Redesigning a profilin minibinder, one variant at a time

Target, profilin from Anaeramoeba flamelloides (possibly one domain of it): MSWQEYLNNNLVNTGTVSSACILSLTGEMYASSEDFSLSSGEGHKLVQAFEDYTTILATGFYVSEQKFMVSRAEQNMILGRAGEKGIICIKTNQTIVVGIYNENTLEALKSVKKLAGYLTKQEY

Starting binder, a 91-residue minibinder: NQLDSFYALENEVIDVILEADDVPFSPDGEKIVDRIEKDIIKAYKELFKVVKKSADDDDGDDEEREERIRLRNEIRSLIRKLKEEIRKAKQ

Here is the predicted structure of the unmutated complex.
């Protein structure tokens, strides 16, 4: 199963997120939904945020040229908000799964976690 | 205000859902947990609609206030049920 098939089948097609991607731990995009963009600088900074999230708690972070302020950060999970829009980033051993949503945090969270869990089971 | 209270409840829900995700439930336990989580999400979505309708107002009318209280109590009851399932699975 390709990265794009993982993303489409387990996250994009659920309808719980408006855009999504799967990143490597170097910040390169393994797969993305059609309207998702990420500069190399944004990708690198997001990876670094998982190593030290204290800075982004104060400054926020950028994805698709949108600034998100952090609402929750843990070792393997960063949640952010930009108004009613939100972002969920979950790190696995080899990936970061990212979902941007417009309405329901809990449904988006469950979908992003489910894909991250599935990738973890596939040893990614 | 009502939006701040809503986000505080959201954090409580996220905490328990994340805790449940770390528990290796039996197949029967998984079914119970899945149902509780679906019920939480449904009540949470209804509560958000009521809270948005009351945006910037502290109270709204009595009917809206009673509906917010009812939904909060429902969500908290479901959180307690989910915590009990987690406790049982850890024994």
């Amino acid at each position: 199963m390709s990265w794009q098939e993982y993303l489409n089948n387990n996250l994009v097609n659920t309808g719980t997120v408006s855009s999504a991607c799967i990143l490597s731990l170097t910040g390169e995009m393994y797969a993305s939904s059609e309207d998702f963009s990420l500069s190399s600088g944004e990708g690198h900074k997001l990876v670094q945020a998982f190593e030290d999230y204290t800075t982004i708690l104060a400054t926020g972070f950028y994805v698709s040229e949108q600034k998100f302020m952090v609402s929750r950060a843990e070792q393997n999970m960063i949640l952010g908000r930009a108004g009613e829009k939100g972002i969920i980033c979950i790190k696995t051993n080899q990936t970061i799964v990212v979902g941007i949503y417009n309405e329901n945090t809990l449904e988006a969270l469950k979908s992003v976690k489910k894909l991250a869990g599935y990738l973890t089971k596939q040893e990614y | 205000n009502q939006l701040d209270s809503f986000y505080a409840l959201e954090n409580e829900v996220i905490d328990v859902i994340l805790e449940a995700d770390d528990v290796p439930f039996s197949p029967d336990g998984e079914k119970i947990v899945d149902r509780i989580e679906k019920d939480i999400i449904k009540a949470y979505k209804e509560l958000f609609k009521v809270v948005k309708k009351s945006a910037d107002d502290d109270d709204g009318d009595d009917e809206e206030r009673e509906e917010r209280i009812r939904l909060r109590n429902e969500i908290r009851s479901l959180i307690r049920k989910l915590k009990e399932e987690i406790r049982k699975a850890k024994q």

Profilin is a small protein best known for binding actin. The patch used here combines a helix running from Thr105 to Lys113, strand residues including Arg72, Met77, Leu79 and Arg81, and loop residues such as Glu84, Glu103 and Asn104. It has a greasy center, with Leu106 and Leu109 prominent, and charges around it: arginines and lysines in some places, glutamates in others.

The starting binder covers this patch with two helices. On the first, Tyr7 packs against target Arg81, Glu10 reaches Arg81 and Thr105, Val13 and Ile14 cover Leu106, Leu109 and Arg72, Asp15 pairs with Arg72, and Leu18 and Asp21 meet Lys113. On the second, Glu37 pairs with Lys110, Ile41 and Tyr44 sit on Leu106, Lys45 pairs with Glu107, and Lys52 pairs with Glu84.

Nothing here was measured in a lab: the structures are computed, and each effect is called from a structure prediction model's own score for the interface. Each variant is compared with the reference, meaning the best design so far.

The first variant changes the residue beside target Arg81. With Tyr7→Arg, the binder likely ranks above the reference. Tyr7 packs on Arg81; Arg7 still does, but now brings a like charge close to it. That repulsion should count against the mutation, so the contacts don't explain the predicted gain. Arg7 is carried forward into the new reference.

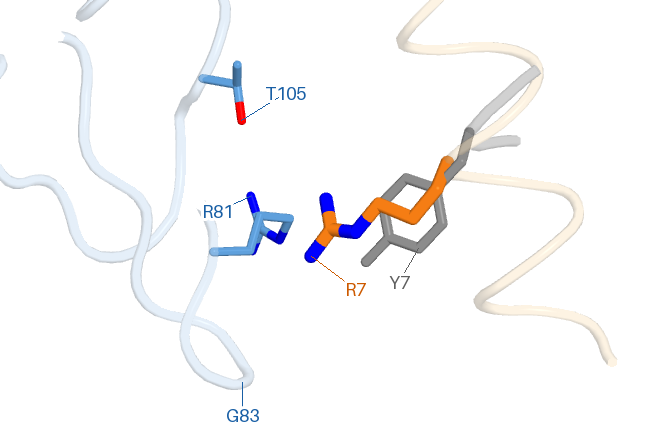
Tyr7→Arg on the binder, with the old side chain in gray, the new one in orange, and target residues Arg81, Gly83 and Thr105 in blue. Dashes in these pictures mark polar contacts in a single prediction; the description keeps to bonds found in a majority of the models.

Next come two mutations at once, one on each helix: Glu10→Asn/Lys45→Pro. The pair is predicted to weaken affinity for the target severely. In the reference, Glu10 hydrogen-bonds to Thr105 and Lys45 forms a salt bridge with Glu107. The model finds no dependable placement for the variant, so no new contacts can be read. Proline fits poorly inside a helix, which may be part of the trouble, but the two changes can't be separated. The reference stays as it was.

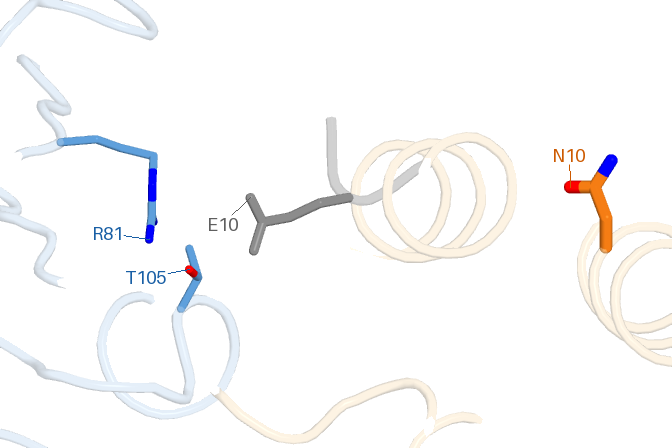
Glu10→Asn, laid onto the earlier design's pose, near target residues Arg81 and Thr105.

Glu10→Arg/Val13→Ile, applied to this binder, is predicted to yield a much looser binder of the target. Arg10 packs on Thr105 and Leu106 but loses the hydrogen bond Glu10 made to Thr105. Ile13 stays on Leu106, as Val13 did, and Asp34 even gains a salt bridge with Lys110. One plausible reason for the drop is that Arg10 adds positive charge to a region that already holds target Arg81. Neither mutation is carried forward.

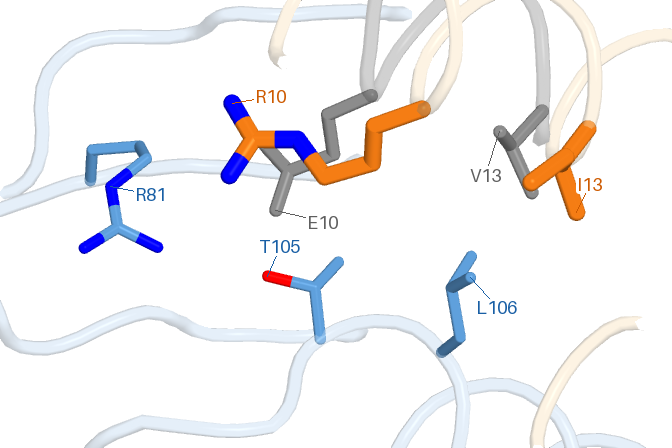
Glu10→Arg/Val13→Ile, with target residues Arg81, Thr105 and Leu106.

Against the reference, the Arg7→Gln/Glu37→Gln variant is expected to lose on affinity. Gln7 makes only slight contact with Arg81, where Arg7 packed. On the second helix, Glu37's salt bridge with Lys110 becomes a hydrogen bond from Gln37. Giving up a negative charge opposite a lysine probably costs something, though the variant doesn't show which position matters more. Arg7 and Glu37 remain.

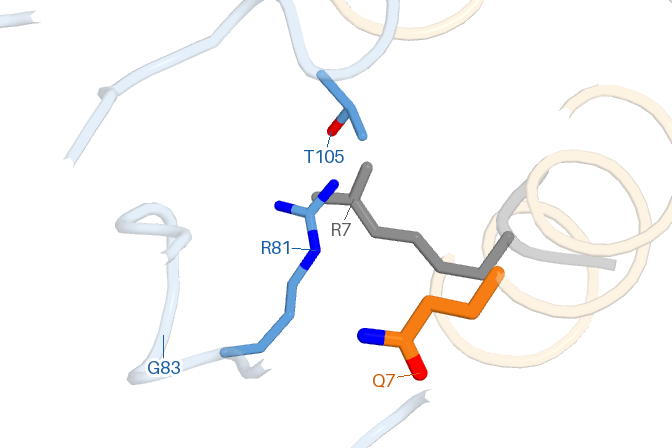
Arg7→Gln beside target residues Arg81, Gly83 and Thr105.

With Arg7→Lys/Lys45→Met, the binder likely ranks below the reference. Lys7 holds no lasting contact with the target. Met45 still packs on Asn104 but can't replace the salt bridge Lys45 made with Glu107, because methionine carries no charge. That loss may explain part of the decline, with the change at position 7 mixed in. The reference is unchanged.

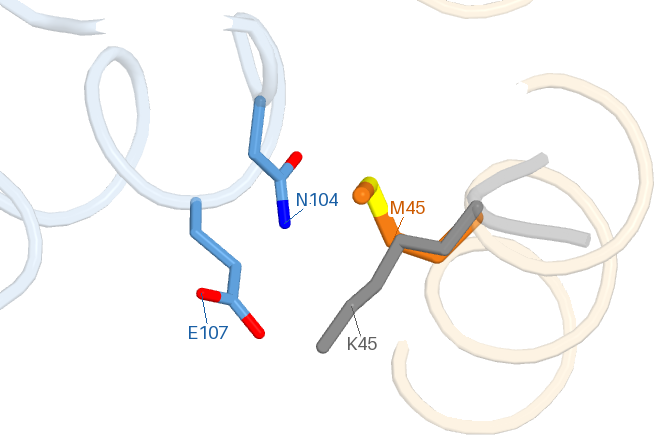
Lys45→Met, with target residues Asn104 and Glu107.

A single mutation follows, on the second helix: Tyr44→Phe. It is predicted to leave affinity for the target about as it is. Both rings pack on Leu106, and Ile14 picks up a contact there too. Phenylalanine is tyrosine without its hydroxyl, so the result suggests that the hydroxyl matters little here. A tie doesn't replace the reference, which keeps Tyr44.

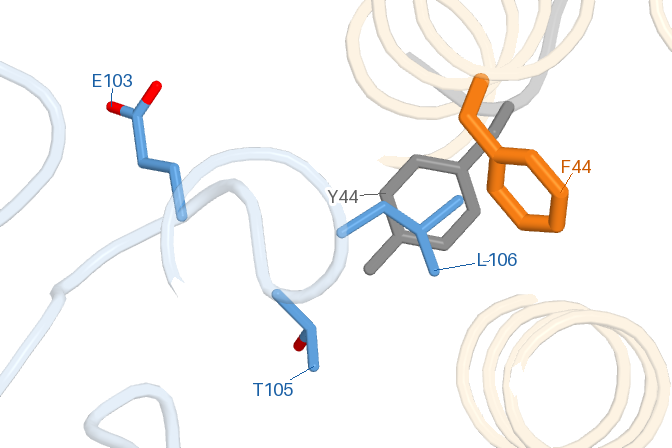
Tyr44→Phe, with target residues Glu103, Thr105 and Leu106.

Glu37→Val/Lys52→Ile, applied to this binder, is predicted to yield a looser binder of the target. Glu37 pairs with Lys110 and Lys52 with Glu84; Val37 hardly reaches Lys110, and Ile52 has no stable partner. Both mutations swap a charge that faces its opposite for a greasy side chain, a likely reason for the loss. The two salt bridges go together, so their shares are unknown. Both original residues stay.

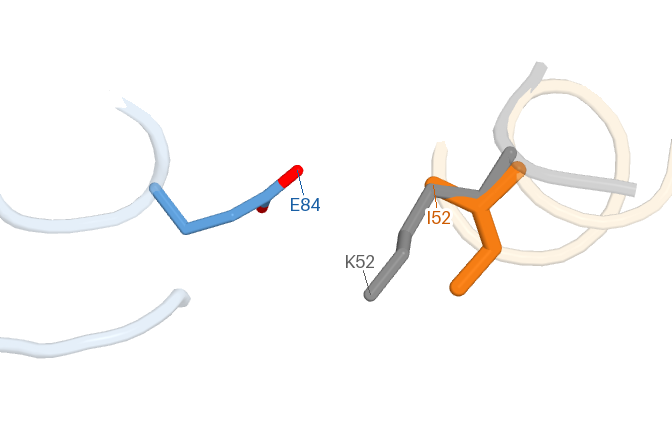
Lys52→Ile, with target residue Glu84.

Against the reference, the Ile14→Glu variant is expected to lose on affinity by a wide margin. Ile14 lies on Arg72 and Leu109, in the greasy part of the site. Glu14 finds a salt bridge with Arg81, while Leu18 gains Leu109 and Asp21 gains a salt bridge with Lys110. These new contacts evidently don't compensate in the prediction, perhaps because a charged side chain is poorly suited to the leucines. As this is a single mutation, the predicted effect belongs to position 14. Ile14 stays.

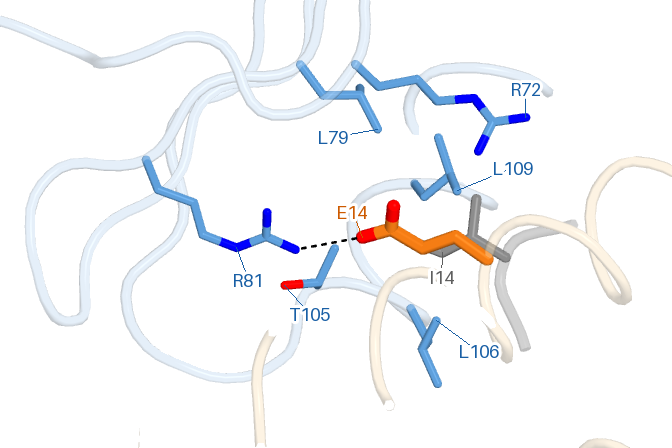
Ile14→Glu, with target residues Arg72, Leu79, Arg81, Thr105, Leu106 and Leu109.

With Asp21→Asn/Ile41→Glu, the binder likely ranks far below the reference. Ile41 packs on Leu106, Glu107 and Lys110; Glu41 instead sits near Glu107, negative beside negative. Asn21 touches Lys113 only lightly, and contacts from Ile14 to Leu109 and Glu37 to Lys110 disappear. The like charge at position 41 is a reasonable suspect, but the paired change leaves it unproven. The reference holds.

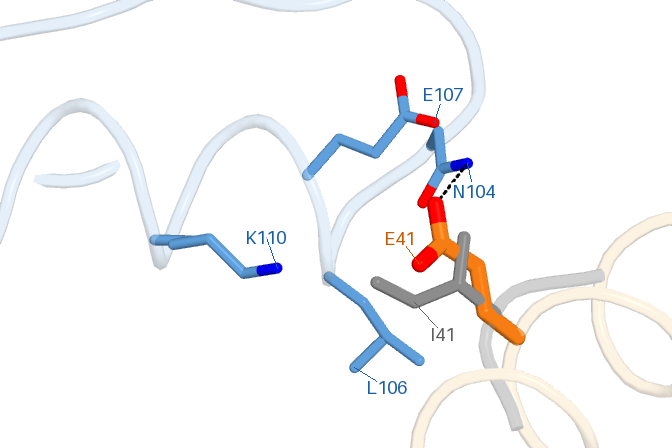
Ile41→Glu, with target residues Asn104, Leu106, Glu107 and Lys110.

Now Tyr44→Phe returns in new company, as Asp22→Lys/Tyr44→Phe. The pair is predicted to improve affinity for the target. Phe44 packs on Leu106 as Tyr44 did, and Ile14 gains that leucine as well, while Leu18 loses Lys113 and Glu37 loses its salt bridge with Lys110. Neither Asp22 nor Lys22 has a stable target contact. Tyr44→Phe alone came out level, so Lys22 may contribute, directly or in combination, but the contacts don't show how. Lys22 and Phe44 join Arg7 in the new reference.

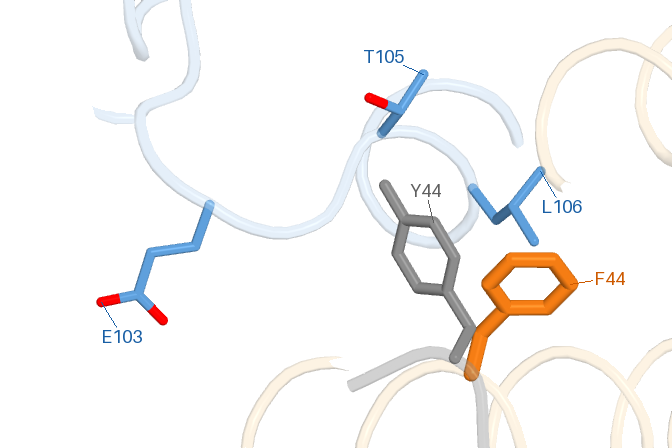
Tyr44→Phe in the variant that also carries Asp22→Lys, with target residues Glu103, Thr105 and Leu106.

Arg7→Tyr/Ile40→Thr, applied to this binder, is predicted to yield a binder of the target roughly equivalent to the reference. Tyr7 packs on Arg81 again, in place of Arg7's like charge. Position 40 only grazes Leu106 with either side chain, so little may depend on it. The new reference keeps Arg7 and Ile40.

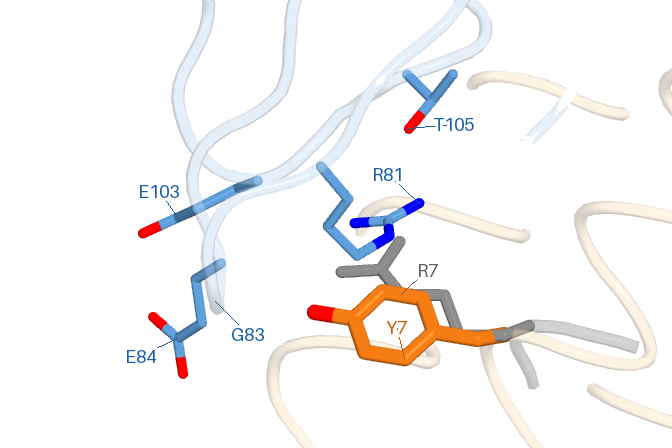
Arg7→Tyr, with target residues Arg81, Gly83, Glu84, Glu103 and Thr105.

Against the reference, the Arg7→Trp/Asp34→Glu variant is expected to lose on affinity. Trp7 packs on Arg81, so an aromatic contact there isn't enough to rescue the pair. Asp34 pairs with Lys110, and the longer Glu34 keeps no lasting contact with the target despite having the same charge. That lost salt bridge may be the cost, though Trp7 could also contribute. Neither mutation is kept.

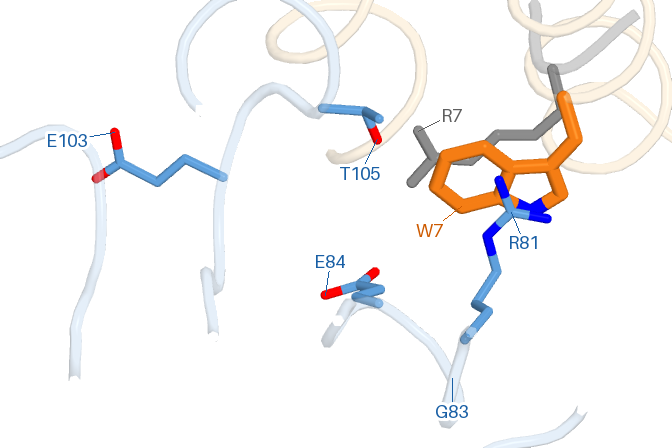
Arg7→Trp, with target residues Arg81, Gly83, Glu84, Glu103 and Thr105.

With Glu10→Val/Val13→Tyr, the binder likely ranks far below the reference. Glu10 hydrogen-bonds to Thr105 and Val13 packs on Leu106. For this variant the model gives no trustworthy placement, so the new side chains' contacts are unknown. Valine can't make the side-chain hydrogen bond that Glu10 did, and tyrosine is much bulkier than valine; either might hurt. Glu10 and Val13 remain.

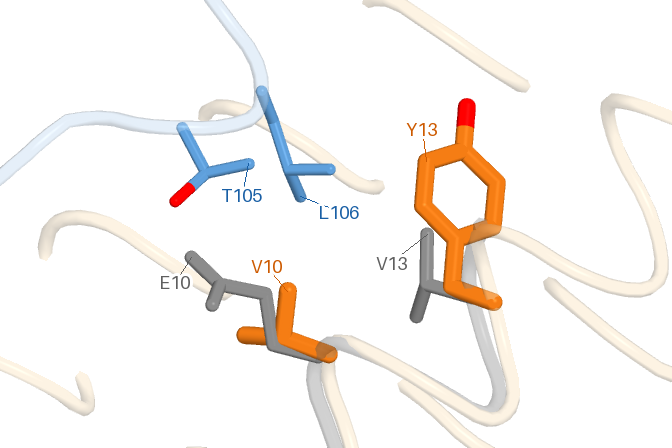
Glu10→Val/Val13→Tyr, with target residues Thr105 and Leu106.

Lys45→Glu is tested alone, and it is predicted to weaken affinity for the target. Lys45 packs on Glu107 and forms a salt bridge with it. Glu45 puts a second negative charge there, so attraction likely turns to repulsion. Lys45 stays in the reference.

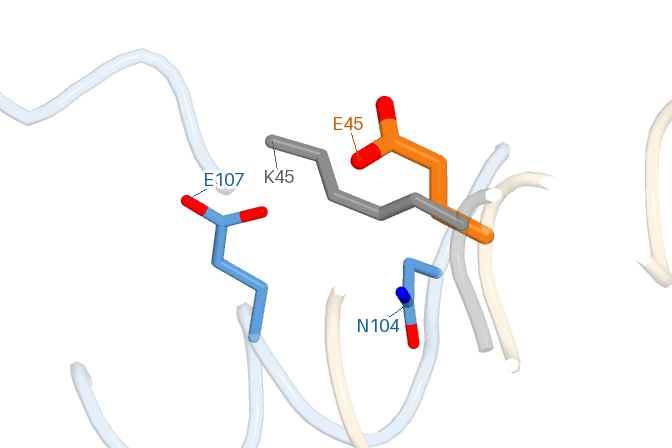
Lys45→Glu, with target residues Asn104 and Glu107.

Ile14→Leu/Leu18→Lys, applied to this binder, is predicted to yield a binder of the target about equivalent to the reference. Leu14 keeps Arg72 and Leu106 but loses Leu109. Lys18 leaves Arg72 and Met77 to pack on Glu74. Elsewhere, Glu37 regains its salt bridge with Lys110 and Lys45 packs on Asn104. Leucine is as greasy as isoleucine, which may be why position 14 accepts it, although a gain at one position could hide a loss at the other. The reference doesn't change.

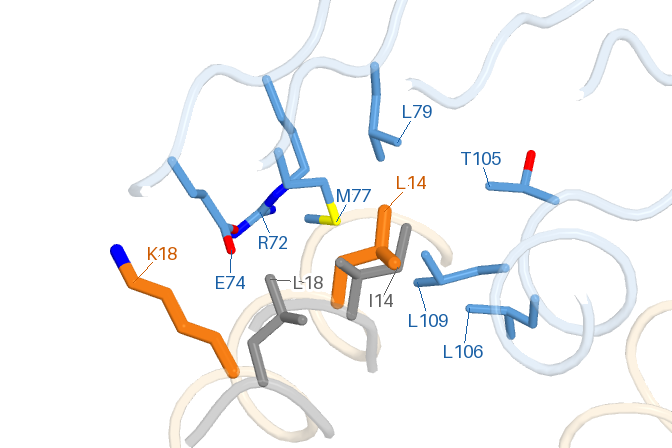
Ile14→Leu/Leu18→Lys, with target residues Arg72, Glu74, Met77, Leu79, Thr105, Leu106 and Leu109.

Against the reference, the Arg7→Glu/Ile41→Met variant is expected to lose heavily on affinity. Glu7 barely meets Arg81, even though their charges are opposite. Met41 packs on Leu106 and Glu107 but gives up Lys110, and Ile14 loses Leu106. The contacts shift without a clear culprit, and the size of the predicted drop remains unexplained. Arg7 and Ile41 stay.

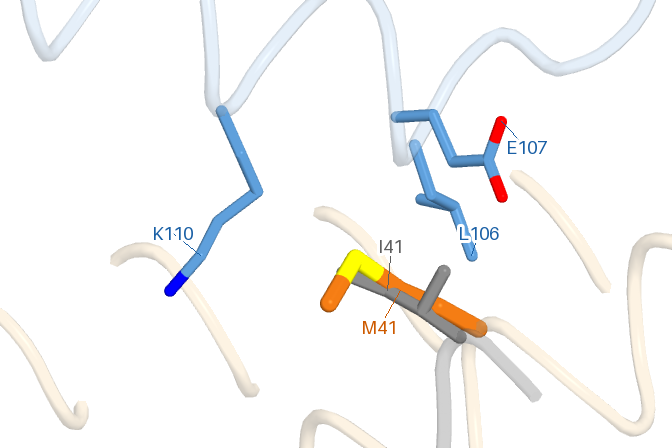
Ile41→Met, with target residues Leu106, Glu107 and Lys110.

With Ile41→His/Lys45→Gln, the binder likely ranks below the reference. His41 packs on Leu106 and Lys110 and hydrogen-bonds to Glu107. Gln45 has only faint contact with Asn104 and Glu107, where Lys45 had a salt bridge. Losing that positive charge probably matters, as the Lys45→Glu result would suggest, but His41 may share the blame. The reference stands.

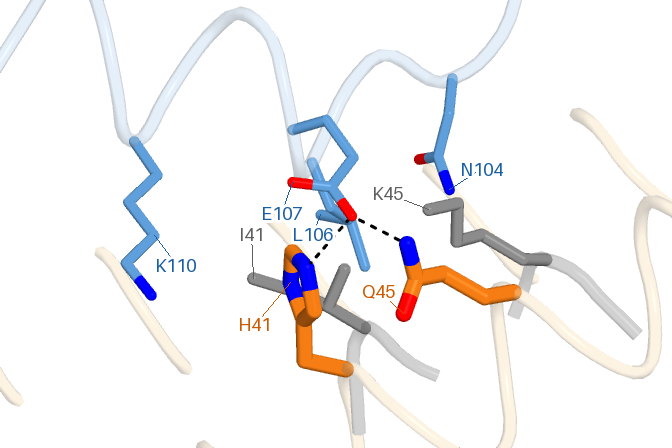
Ile41→His/Lys45→Gln, with target residues Asn104, Leu106, Glu107 and Lys110.

Asp15→Glu/Leu18→Phe is predicted to weaken affinity for the target. Glu15 preserves the salt bridge with Arg72, and Phe18 touches more of the target than Leu18 did, adding Leu79 and Leu109 to Arg72 and Met77. Ile14, however, loses Leu109. The larger phenylalanine may crowd its neighbor, but the contacts alone don't settle it. Asp15 and Leu18 are retained.

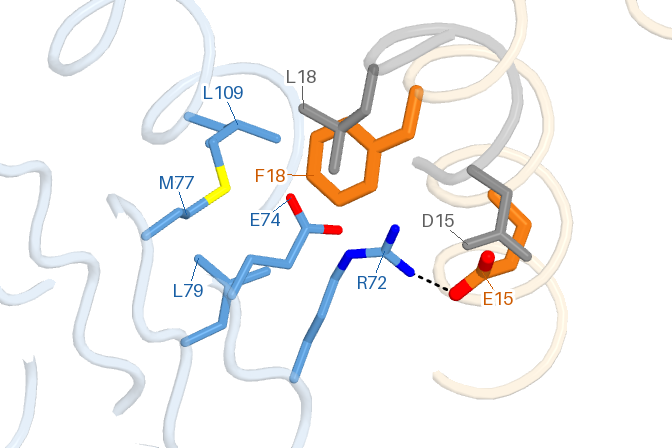
Asp15→Glu/Leu18→Phe, with target residues Arg72, Glu74, Met77, Leu79 and Leu109.

Arg7→Tyr/Asp15→Gly, applied to this binder, is predicted to yield a tighter binder of the target. Tyr7 packs on Arg81 and hydrogen-bonds to it, replacing a like charge. Gly15 has no side chain to pair with Arg72, but Asn11 now hydrogen-bonds to that arginine. Ile17 gains Leu106 and Lys45 gains Asn104, while Val13 loses Leu106 and Leu18 loses Arg72. The new partners may outweigh the lost salt bridge, though the credit can't be divided between the mutations. Both are carried forward.

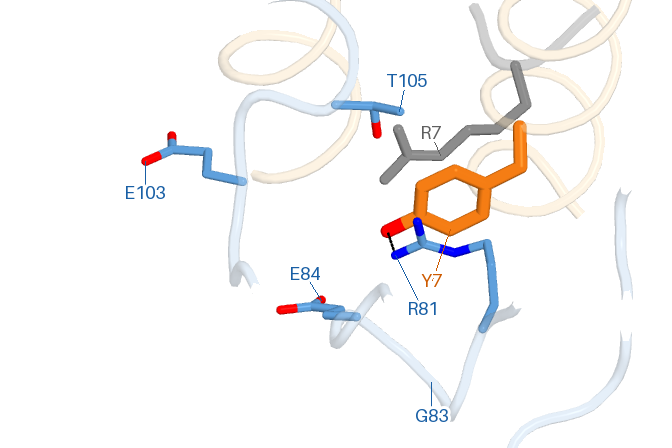
Arg7→Tyr in the variant that also carries Asp15→Gly, with target residues Arg81, Gly83, Glu84, Glu103 and Thr105.

That variant is the best overall, and it is predicted to bind far better than the starting design. With Tyr7 restored, it differs from the start by three mutations: Asp15→Gly, Asp22→Lys and Tyr44→Phe.

Final binder: NQLDSFYALENEVIGVILEADKVPFSPDGEKIVDRIEKDIIKAFKELFKVVKKSADDDDGDDEEREERIRLRNEIRSLIRKLKEEIRKAKQ

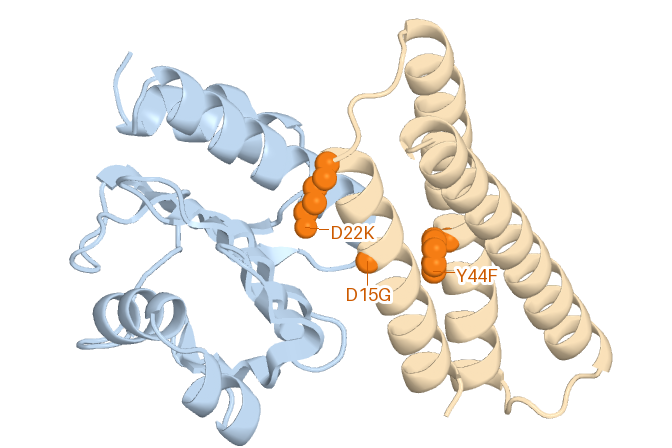
The whole final complex, with the target in pale blue, the binder in pale orange, and the side chains that differ from the start as orange spheres.

What does this target want from a binder? The predictions favor a greasy core set against Leu106 and Leu109. Position 14 needs a greasy side chain: glutamate alone is heavily penalized, while leucine is tolerated alongside a second change. Position 41 seems best left as isoleucine, since glutamate, methionine and histidine all accompany losses, though never alone. At position 44 an aromatic ring on Leu106 serves well, with or without the hydroxyl.

Around that core, charge should complement the target. Lysine at position 45 suits Glu107: the lone swap to glutamate is predicted to hurt, and proline, methionine and glutamine all appear in losing pairs. Position 10 favors glutamate, which hydrogen-bonds to Thr105; asparagine, arginine and valine each come with large predicted losses, always beside another mutation. Keeping acids at 34 and 37 near Lys110, and lysine at 52 near Glu84, is sensible but less firmly supported.

Position 7, beside Arg81, is harder to reduce to a rule. Tyrosine and arginine both appear in strong designs, while glutamine, lysine, tryptophan and glutamate appear only in losing pairs. Position 15 can apparently give up its salt bridge with Arg72 when other residues take over. The main things to avoid are a charge placed against the leucines, a negative charge facing Glu107, and the assumption that more contacts always mean a better predicted binder.